# Reading a minibinder's interface with a CheW-like protein

A proline in a loop of our target, a CheW-like domain-containing protein from Deinococcus, offers its nonpolar ring to both helices of a minibinder.

Target sequence: MTRALLVELAGEALAIPADGARCEVLEAGATTGLPVAAPLLLGLSVIHGRAVPVVNLAHLLGAPGHAGASLHVVIEVQGEAVALPADRTLGLSRLPGVPGGAPIGEALPVPAPDGAGQRLVRPLDPAALVQTLRQHLERV

Starting binder: SLEEAIEEVEELAREVKETIRKIIEQVREQGGGDPEEGMSGLVREVFRFLKRLLVRAMRKVEEAEEEEQ

Co-folded model of the target and the binder:
Amino acid sequence: MTRALLVELAGEALAIPADGARCEVLEAGATTGLPVAAPLLLGLSVIHGRAVPVVNLAHLLGAPGHAGASLHVVIEVQGEAVALPADRTLGLSRLPGVPGGAPIGEALPVPAPDGAGQRLVRPLDPAALVQTLRQHLERV
Amino acid sequence: SLEEAIEEVEELAREVKETIRKIIEQVREQGGGDPEEGMSGLVREVFRFLKRLLVRAMRKVEEAEEEEQ
């Protein structure tokens, strides 16, 4: 079981693995858009004096028109930082096993953060997400 | 048309330059100091991606010139 931060984006509940020190929830700051469409990338944001990519999770969820997420969840993956937009946090929970290799997996039940039953969430795999973003950028 | 290809290159170059300038300025404003220290490998890949798009647009100008001949 891995500790996870639960967030909501575009009506979907996502579980972000939070084992390790580098999962920070911030109010979404300014995001500088790219001059061309890169569907997986909303743009770049500067967080704690460092530029990081802001991932278009809504696109991966099939809701590409979703805008105005109020939060950025900043995670660090193999020395790379990325920002994940989120509408709100839902609390902490636990994930069984490891993510299955897709950036966002199929929904599975996890303990509800308030301790009352279970909640369906889609697990996020940060390493798969970064790899998908790299591949997206390499395809010119 | 050639005119359209040239306008595309000019607009894209202006937008890429402005994008990079904004990020560098924001890094400096947040106390990052040296912009190179504020640029991760992923961000460098984003900038490389933007450069490739400019190169592709310039090839369209060359192709348009050849078609007019």
């Amino acid at each position: 079981m891995t500790r996870a931060l639960l967030v909501e984006l575009a009506g979907e509940a996502l579980a972000i693995p939070a084992d390790g020190a580098r999962c920070e929830v911030l109010e979404a700051g300014a995001t500088t858009g790219l001059p061309v469409a890169a569907p997986l990338l909303l743009g770049l944001s500067v967080i704690h004096g460092r530029a990081v990519p802001v991932v278009n999770l809504a696109h991966l969820l099939g809701a590409p028109g979703h805008a105005g997420a109020s939060l950025h969840v900043v995670i660090e993956v193999q020395g790379e930082a990325v920002a994940l937009p989120a509408d709100r946090t839902l609390g902490l929970s636990r994930l069984p096993g490891v993510p299955g290799g897709a950036p966002i997996g199929e929904a599975l039940p996890v303990p509800a953060p308030d301790g009352a039953g279970q909640r369906l969430v889609r697990p996020l795999d940060p390493a798969a997400l970064v790899q998908t973003l790299r591949q997206h950028l390499e395809r010119v | 048309s050639l005119e359209e290809a040239i306008e595309e290159v000019e607009e894209l170059a202006r937008e890429v330059k402005e994008t990079i300038r904004k990020i560098i300025e924001q890094v400096r404003e947040q106390g990052g100091g040296d912009p190179e220290e504020g640029m991760s490998g992923l961000v460098r890949e984003v900038f490389r991606f933007l450069k490739r798009l400019l190169v592709r647009a310039m090839r369209k100008v060359e192709e348009a010139e050849e078609e007019e001949q």

That proline is P35. Around it, the target presents hydrophobic strand residues L44 and V46, an acidic E80, and a helix carrying R134 and L137. Every structure here is a model, and every binding effect is computed rather than measured. Each step edits the parent sequence, meaning the best binder so far.

## 1. Positions 31 and 49

Is G to N at position 31, with F to Y at position 49, better, worse or a tie? Far better, by prediction, and both edits enter the parent sequence.

F49 lay against the target's V36, A38 and L137. Tyrosine keeps the L137 contact and adds a hydroxyl that hydrogen-bonds to the target's A37 backbone. N31 only grazes target G49, where glycine had no lasting contact. The new bond is a plausible cause, but the edits arrive together, so neither can claim the gain.

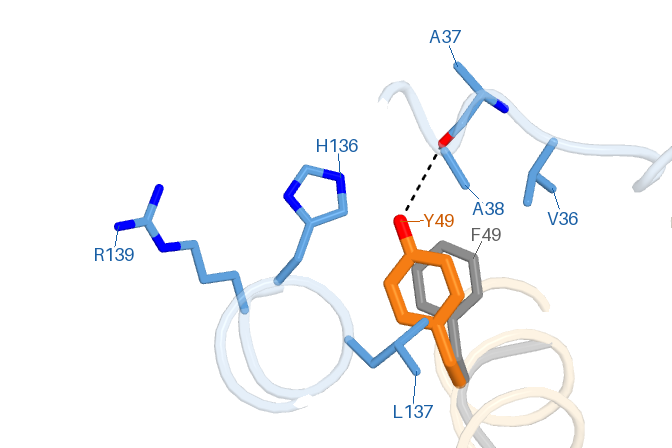
F to Y at position 49, with the old side chain gray, the new one orange, and target residues including V36, A37 and L137 blue. Dashes in these pictures mark polar contacts in a single prediction; a bond that most other predictions lack is treated as absent in the text.

## 2. Position 31

Is N to D at position 31 worth pursuing? No, it is predicted to bind worse.

The light touch on target G49 disappears, as does binder Y49's bond to target A37. A negative charge may be unwelcome near the end of the first helix, though the contacts leave the cause unclear.

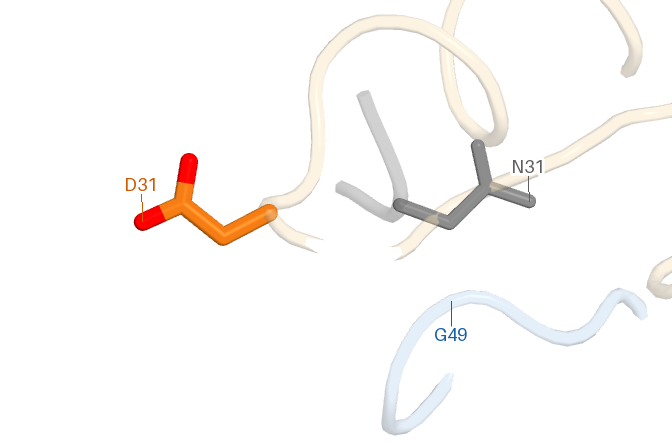
N to D at position 31, near target G49.

## 3. Positions 26 and 46

Is Q to V at position 26, with V to W at position 46, worse than the parent sequence? Yes, predicted binding is far worse.

Q26 rested on target V46, while the binder's own V46 nestled among target L34, L44 and L137. The variant cannot be placed reliably, so we have no new contacts to read. Tryptophan is probably too large for that hollow, although the other edit may contribute.

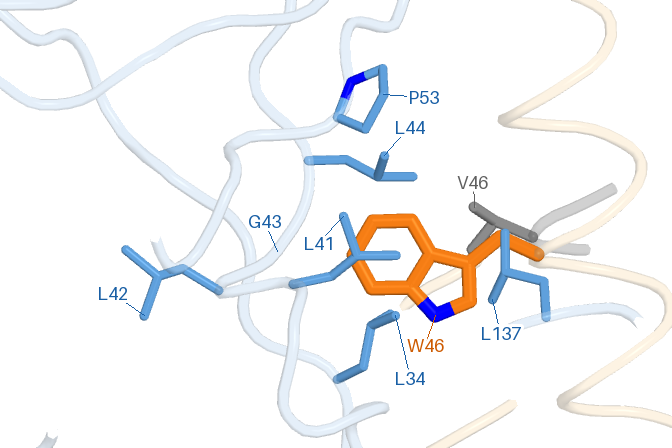
V to W at position 46, among target L34, L41, L44 and L137.

## 4. Positions 26 and 56

Is Q to H at position 26, with R to E at position 56, an upgrade or a downgrade? A large predicted downgrade.

Histidine still leans on target V46. Glutamate, however, gives up arginine's packing and backbone hydrogen bond with target V140. The charge reversal is a reasonable suspect, but it is not tested alone.

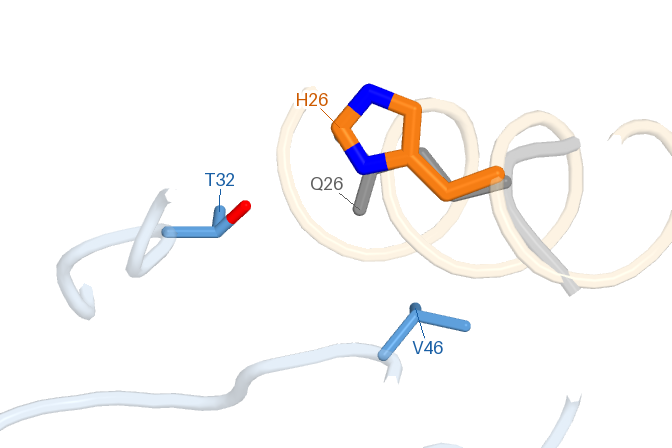
Q to H at position 26, beside target T32 and V46.

## 5. Positions 30 and 50

How would you tag Q to L at position 30, with L to I at position 50: better, worse or tied? Worse, in the prediction.

Q30 hydrogen-bonds to the target backbone at V46, H48 and G49. Leucine preserves the packing on target V46, but its side chain cannot make those bonds. I50 keeps target P35 and adds V36, so the missing amide seems the likelier cost.

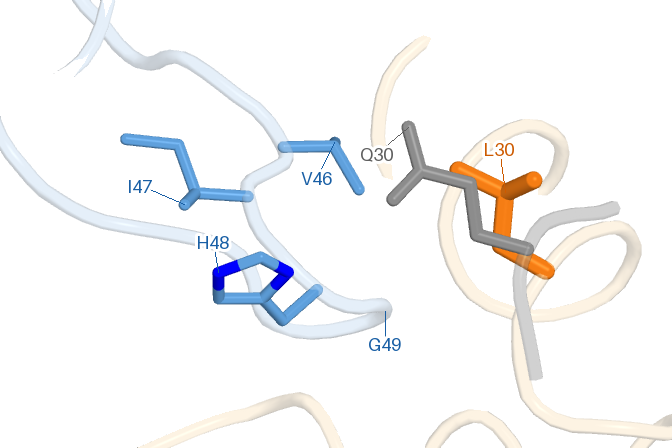
Q to L at position 30, beside target V46 through G49.

## 6. Positions 19 and 42

Should we pursue T to Y at position 19, with L to V at position 42? No, computed binding is worse.

Where threonine touched target P35, tyrosine spreads along that loop and bonds to the backbone of target T32 and L44. V42 retains leucine's contacts with target P53 and E80 and reaches R134. Meanwhile, binder I23 loses target V46, and binder V46 loses target L34. Perhaps the new contacts come at the expense of better ones.

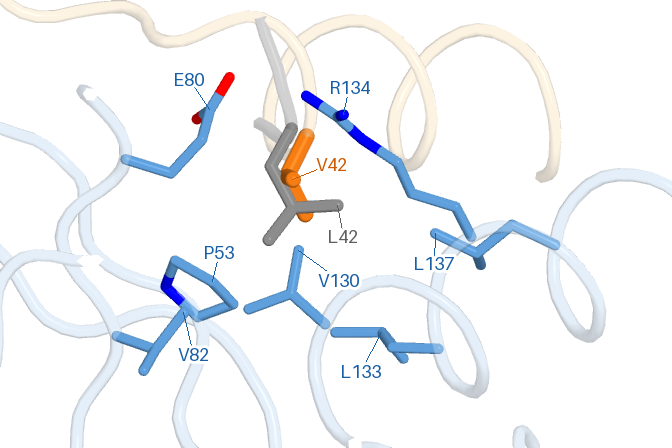
L to V at position 42, near target P53, E80 and R134.

## 7. Position 52

Does R to K at position 52 make binding worse? No, it is predicted to be equivalent, and the parent sequence stays.

Both residues donate a hydrogen bond to the target's L137 backbone, and lysine also touches V140. Either long, positive side chain appears to serve.

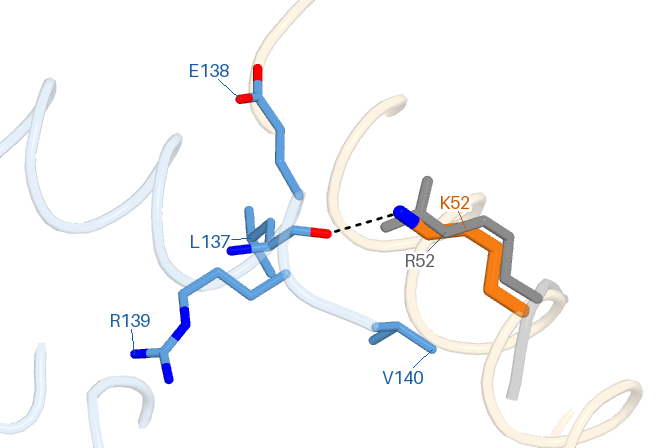
R to K at position 52, beside target L137 through V140.

## 8. Position 10

Is E to K at position 10 an upgrade or a downgrade? Neither; the prediction is a sideways move, so E10 remains.

Neither residue holds a contact with the target, which probably explains why even a charge reversal is tolerated.

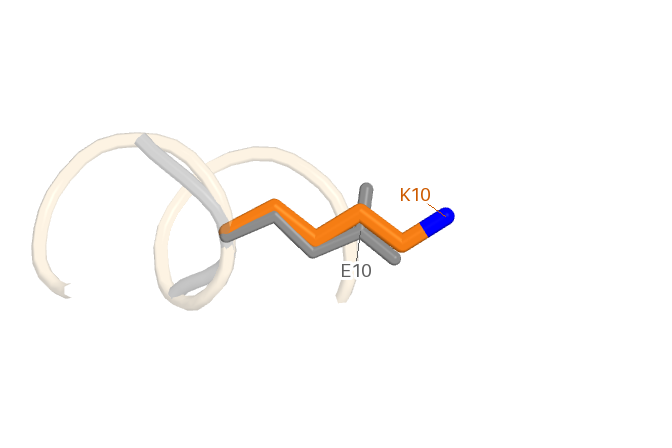
E to K at position 10, with no target residue close enough to show.

## 9. Positions 15 and 30

Is E to L at position 15, with Q to M at position 30, better, worse or level? Modelled binding is worse.

Position 15 stays against target P35. Methionine lies on target V46 and G49 but forfeits glutamine's backbone bonds. This echoes step 5 and strengthens the case for the amide, without isolating it.

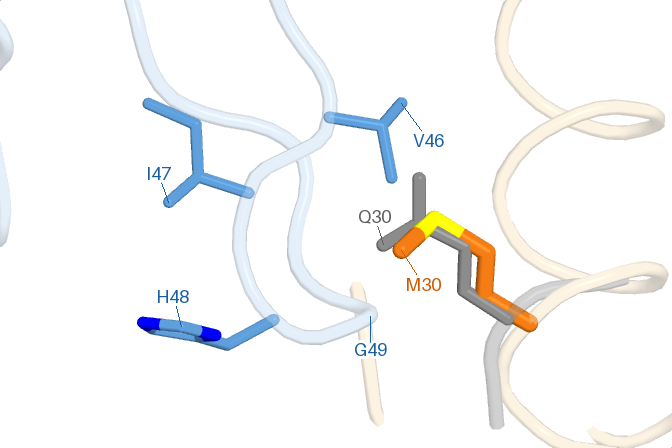
Q to M at position 30, beside target V46 through G49.

## 10. Positions 15 and 45

Is E to S at position 15, with E to F at position 45, worth keeping? No, it is expected to bind worse.

Serine still meets target P35. Phenylalanine covers target R134 and L137 but cannot form glutamate's salt bridge to R134. The lost bridge, the bulky ring or serine's poor helix-forming tendency could each contribute.

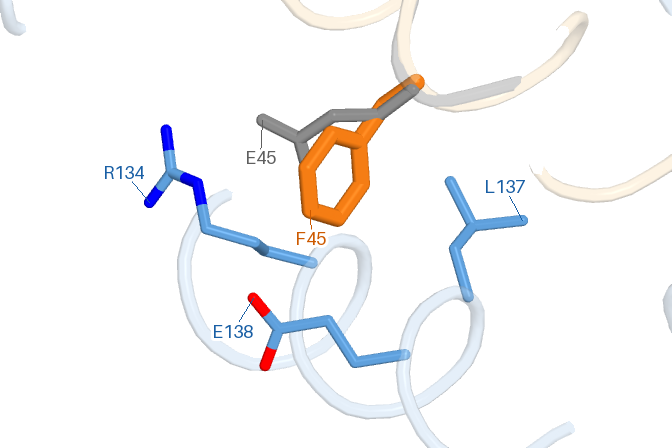
E to F at position 45, facing target R134, L137 and E138.

## 11. Position 53

Is L to H at position 53 worse than the parent sequence? No, it is predicted to be better, and H53 is carried forward.

Histidine touches target V36 and V140, just as leucine did. Elsewhere, binder L12, L42 and Y49 gain packing on target P35, E80 and V36, respectively. The flat, polar ring may help the binder settle, but its own contacts do not explain the gain.

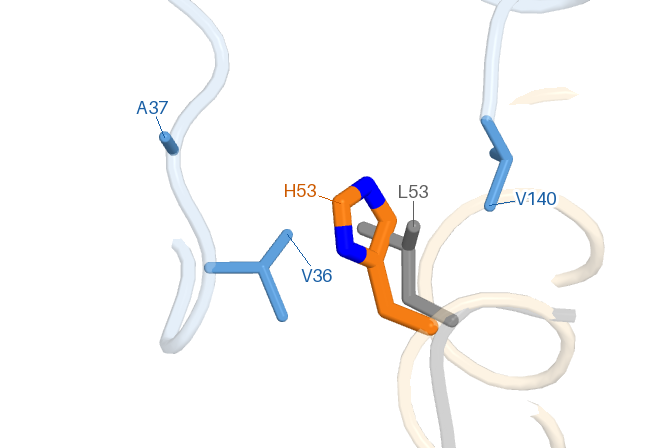
L to H at position 53, near target V36, A37 and V140.

## 12. Position 9

Does V to A at position 9 move us up or down? Neither; predicted binding is about the same, and V9 stays.

Neither side chain engages the target. Binder N31 picks up a bond to the target's G49 backbone, with no evident benefit.

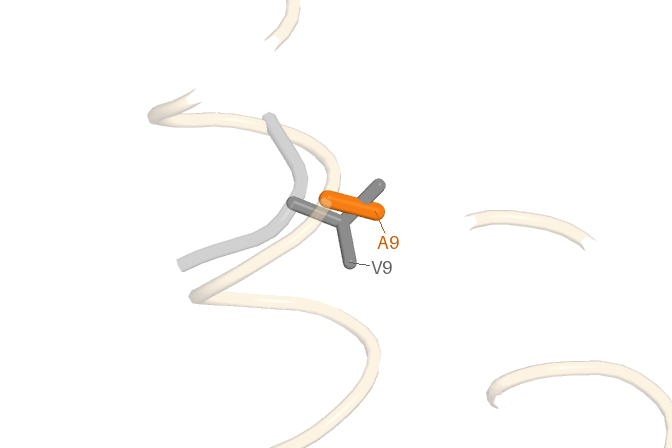
V to A at position 9, with no target residue near enough to draw.

## 13. Position 45

Would you call E to M at position 45 better, worse or a tie? A predicted tie, so E45 remains.

Methionine trades the salt bridge for packing across target R134, L137 and E138. The bridge thus appears replaceable, and its loss alone is unlikely to explain step 10.

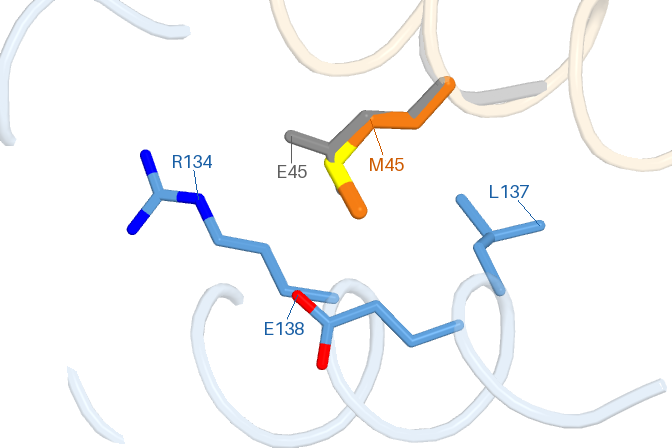
E to M at position 45, facing target R134, L137 and E138.

## 14. Positions 23 and 56

Is I to V at position 23, with R to K at position 56, worth pursuing? Not for predicted binding, which is essentially unchanged.

The shorter valine keeps target T32 and L44 but no longer reaches target V46. In this parent sequence, R56 only brushes target V140, and lysine does likewise while preserving the charge.

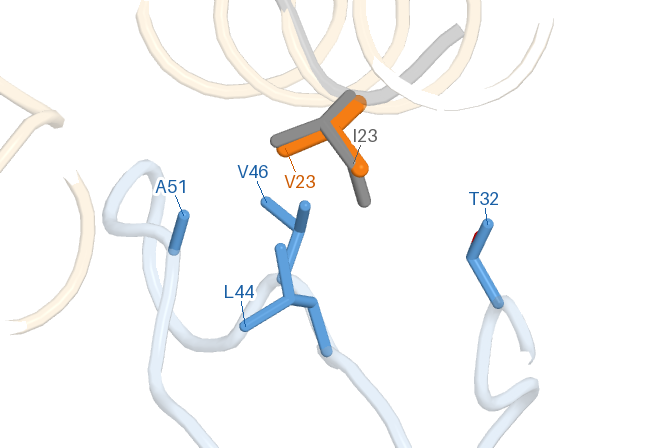
I to V at position 23, near target T32, L44 and V46.

## 15. Positions 15 and 23

Does E to Q at position 15, with I to V at position 23, fall behind the parent sequence? No, it is computed to be equivalent, and neither edit is adopted.

Glutamine rests on target P35 as glutamate did, suggesting that charge matters little there. V23 again loses target V46, while binder V43 gains target L44 and V52, possibly compensating.

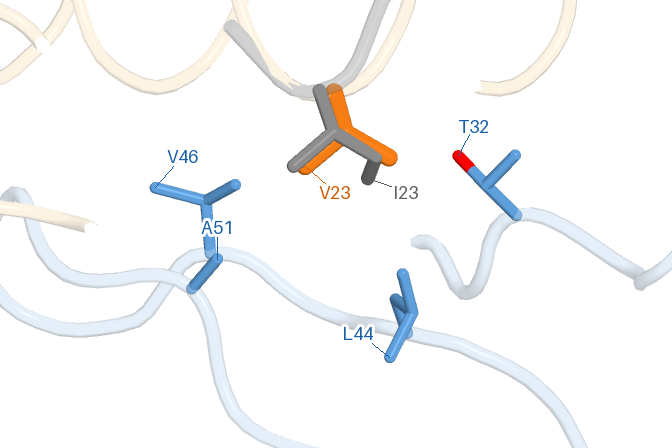
I to V at position 23, with target T32, L44, V46 and A51.

## 16. Position 50

Is L to K at position 50 an upgrade or a downgrade? A severe predicted downgrade.

Leucine covered target P35 and V36, whereas the lysine variant has no dependable placement. Pressing a charge against this nonpolar patch would probably strip away its water without supplying a partner.

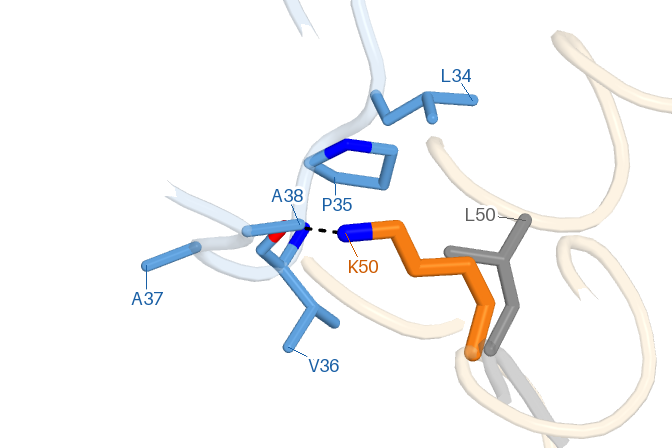
L to K at position 50, beside target L34 through A38.

## What this target wants

The best design carries N31, Y49 and H53, and is predicted to bind far better than the start.

Final binder: SLEEAIEEVEELAREVKETIRKIIEQVREQNGGDPEEGMSGLVREVFRYLKRHLVRAMRKVEEAEEEEQ

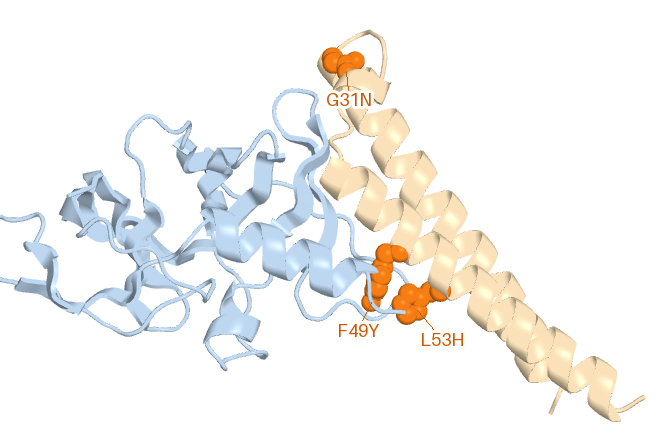
The final complex, with the target pale blue, the binder pale orange and the side chains changed from the start as orange spheres.

The predictions favor a hydrophobic center with polar groups positioned to meet the target's backbone. Binder V46 and L50 supply aliphatic packing around target L34, P35 and L44, supported by binder I23, L42 and F47. Binder Q30 offers an amide to the turn at target H48 and G49, Y49 a hydroxyl to target A37, and arginine or lysine at position 52 a donor to target L137. Histidine is preferred to leucine at position 53, while position 45 accepts glutamate or methionine.

The predictions disfavor lysine at binder position 50 and aspartate at 31. Paired edits also warn, less decisively, against great bulk at 19 or 46, a nonpolar residue at 30, and a negative charge at 56.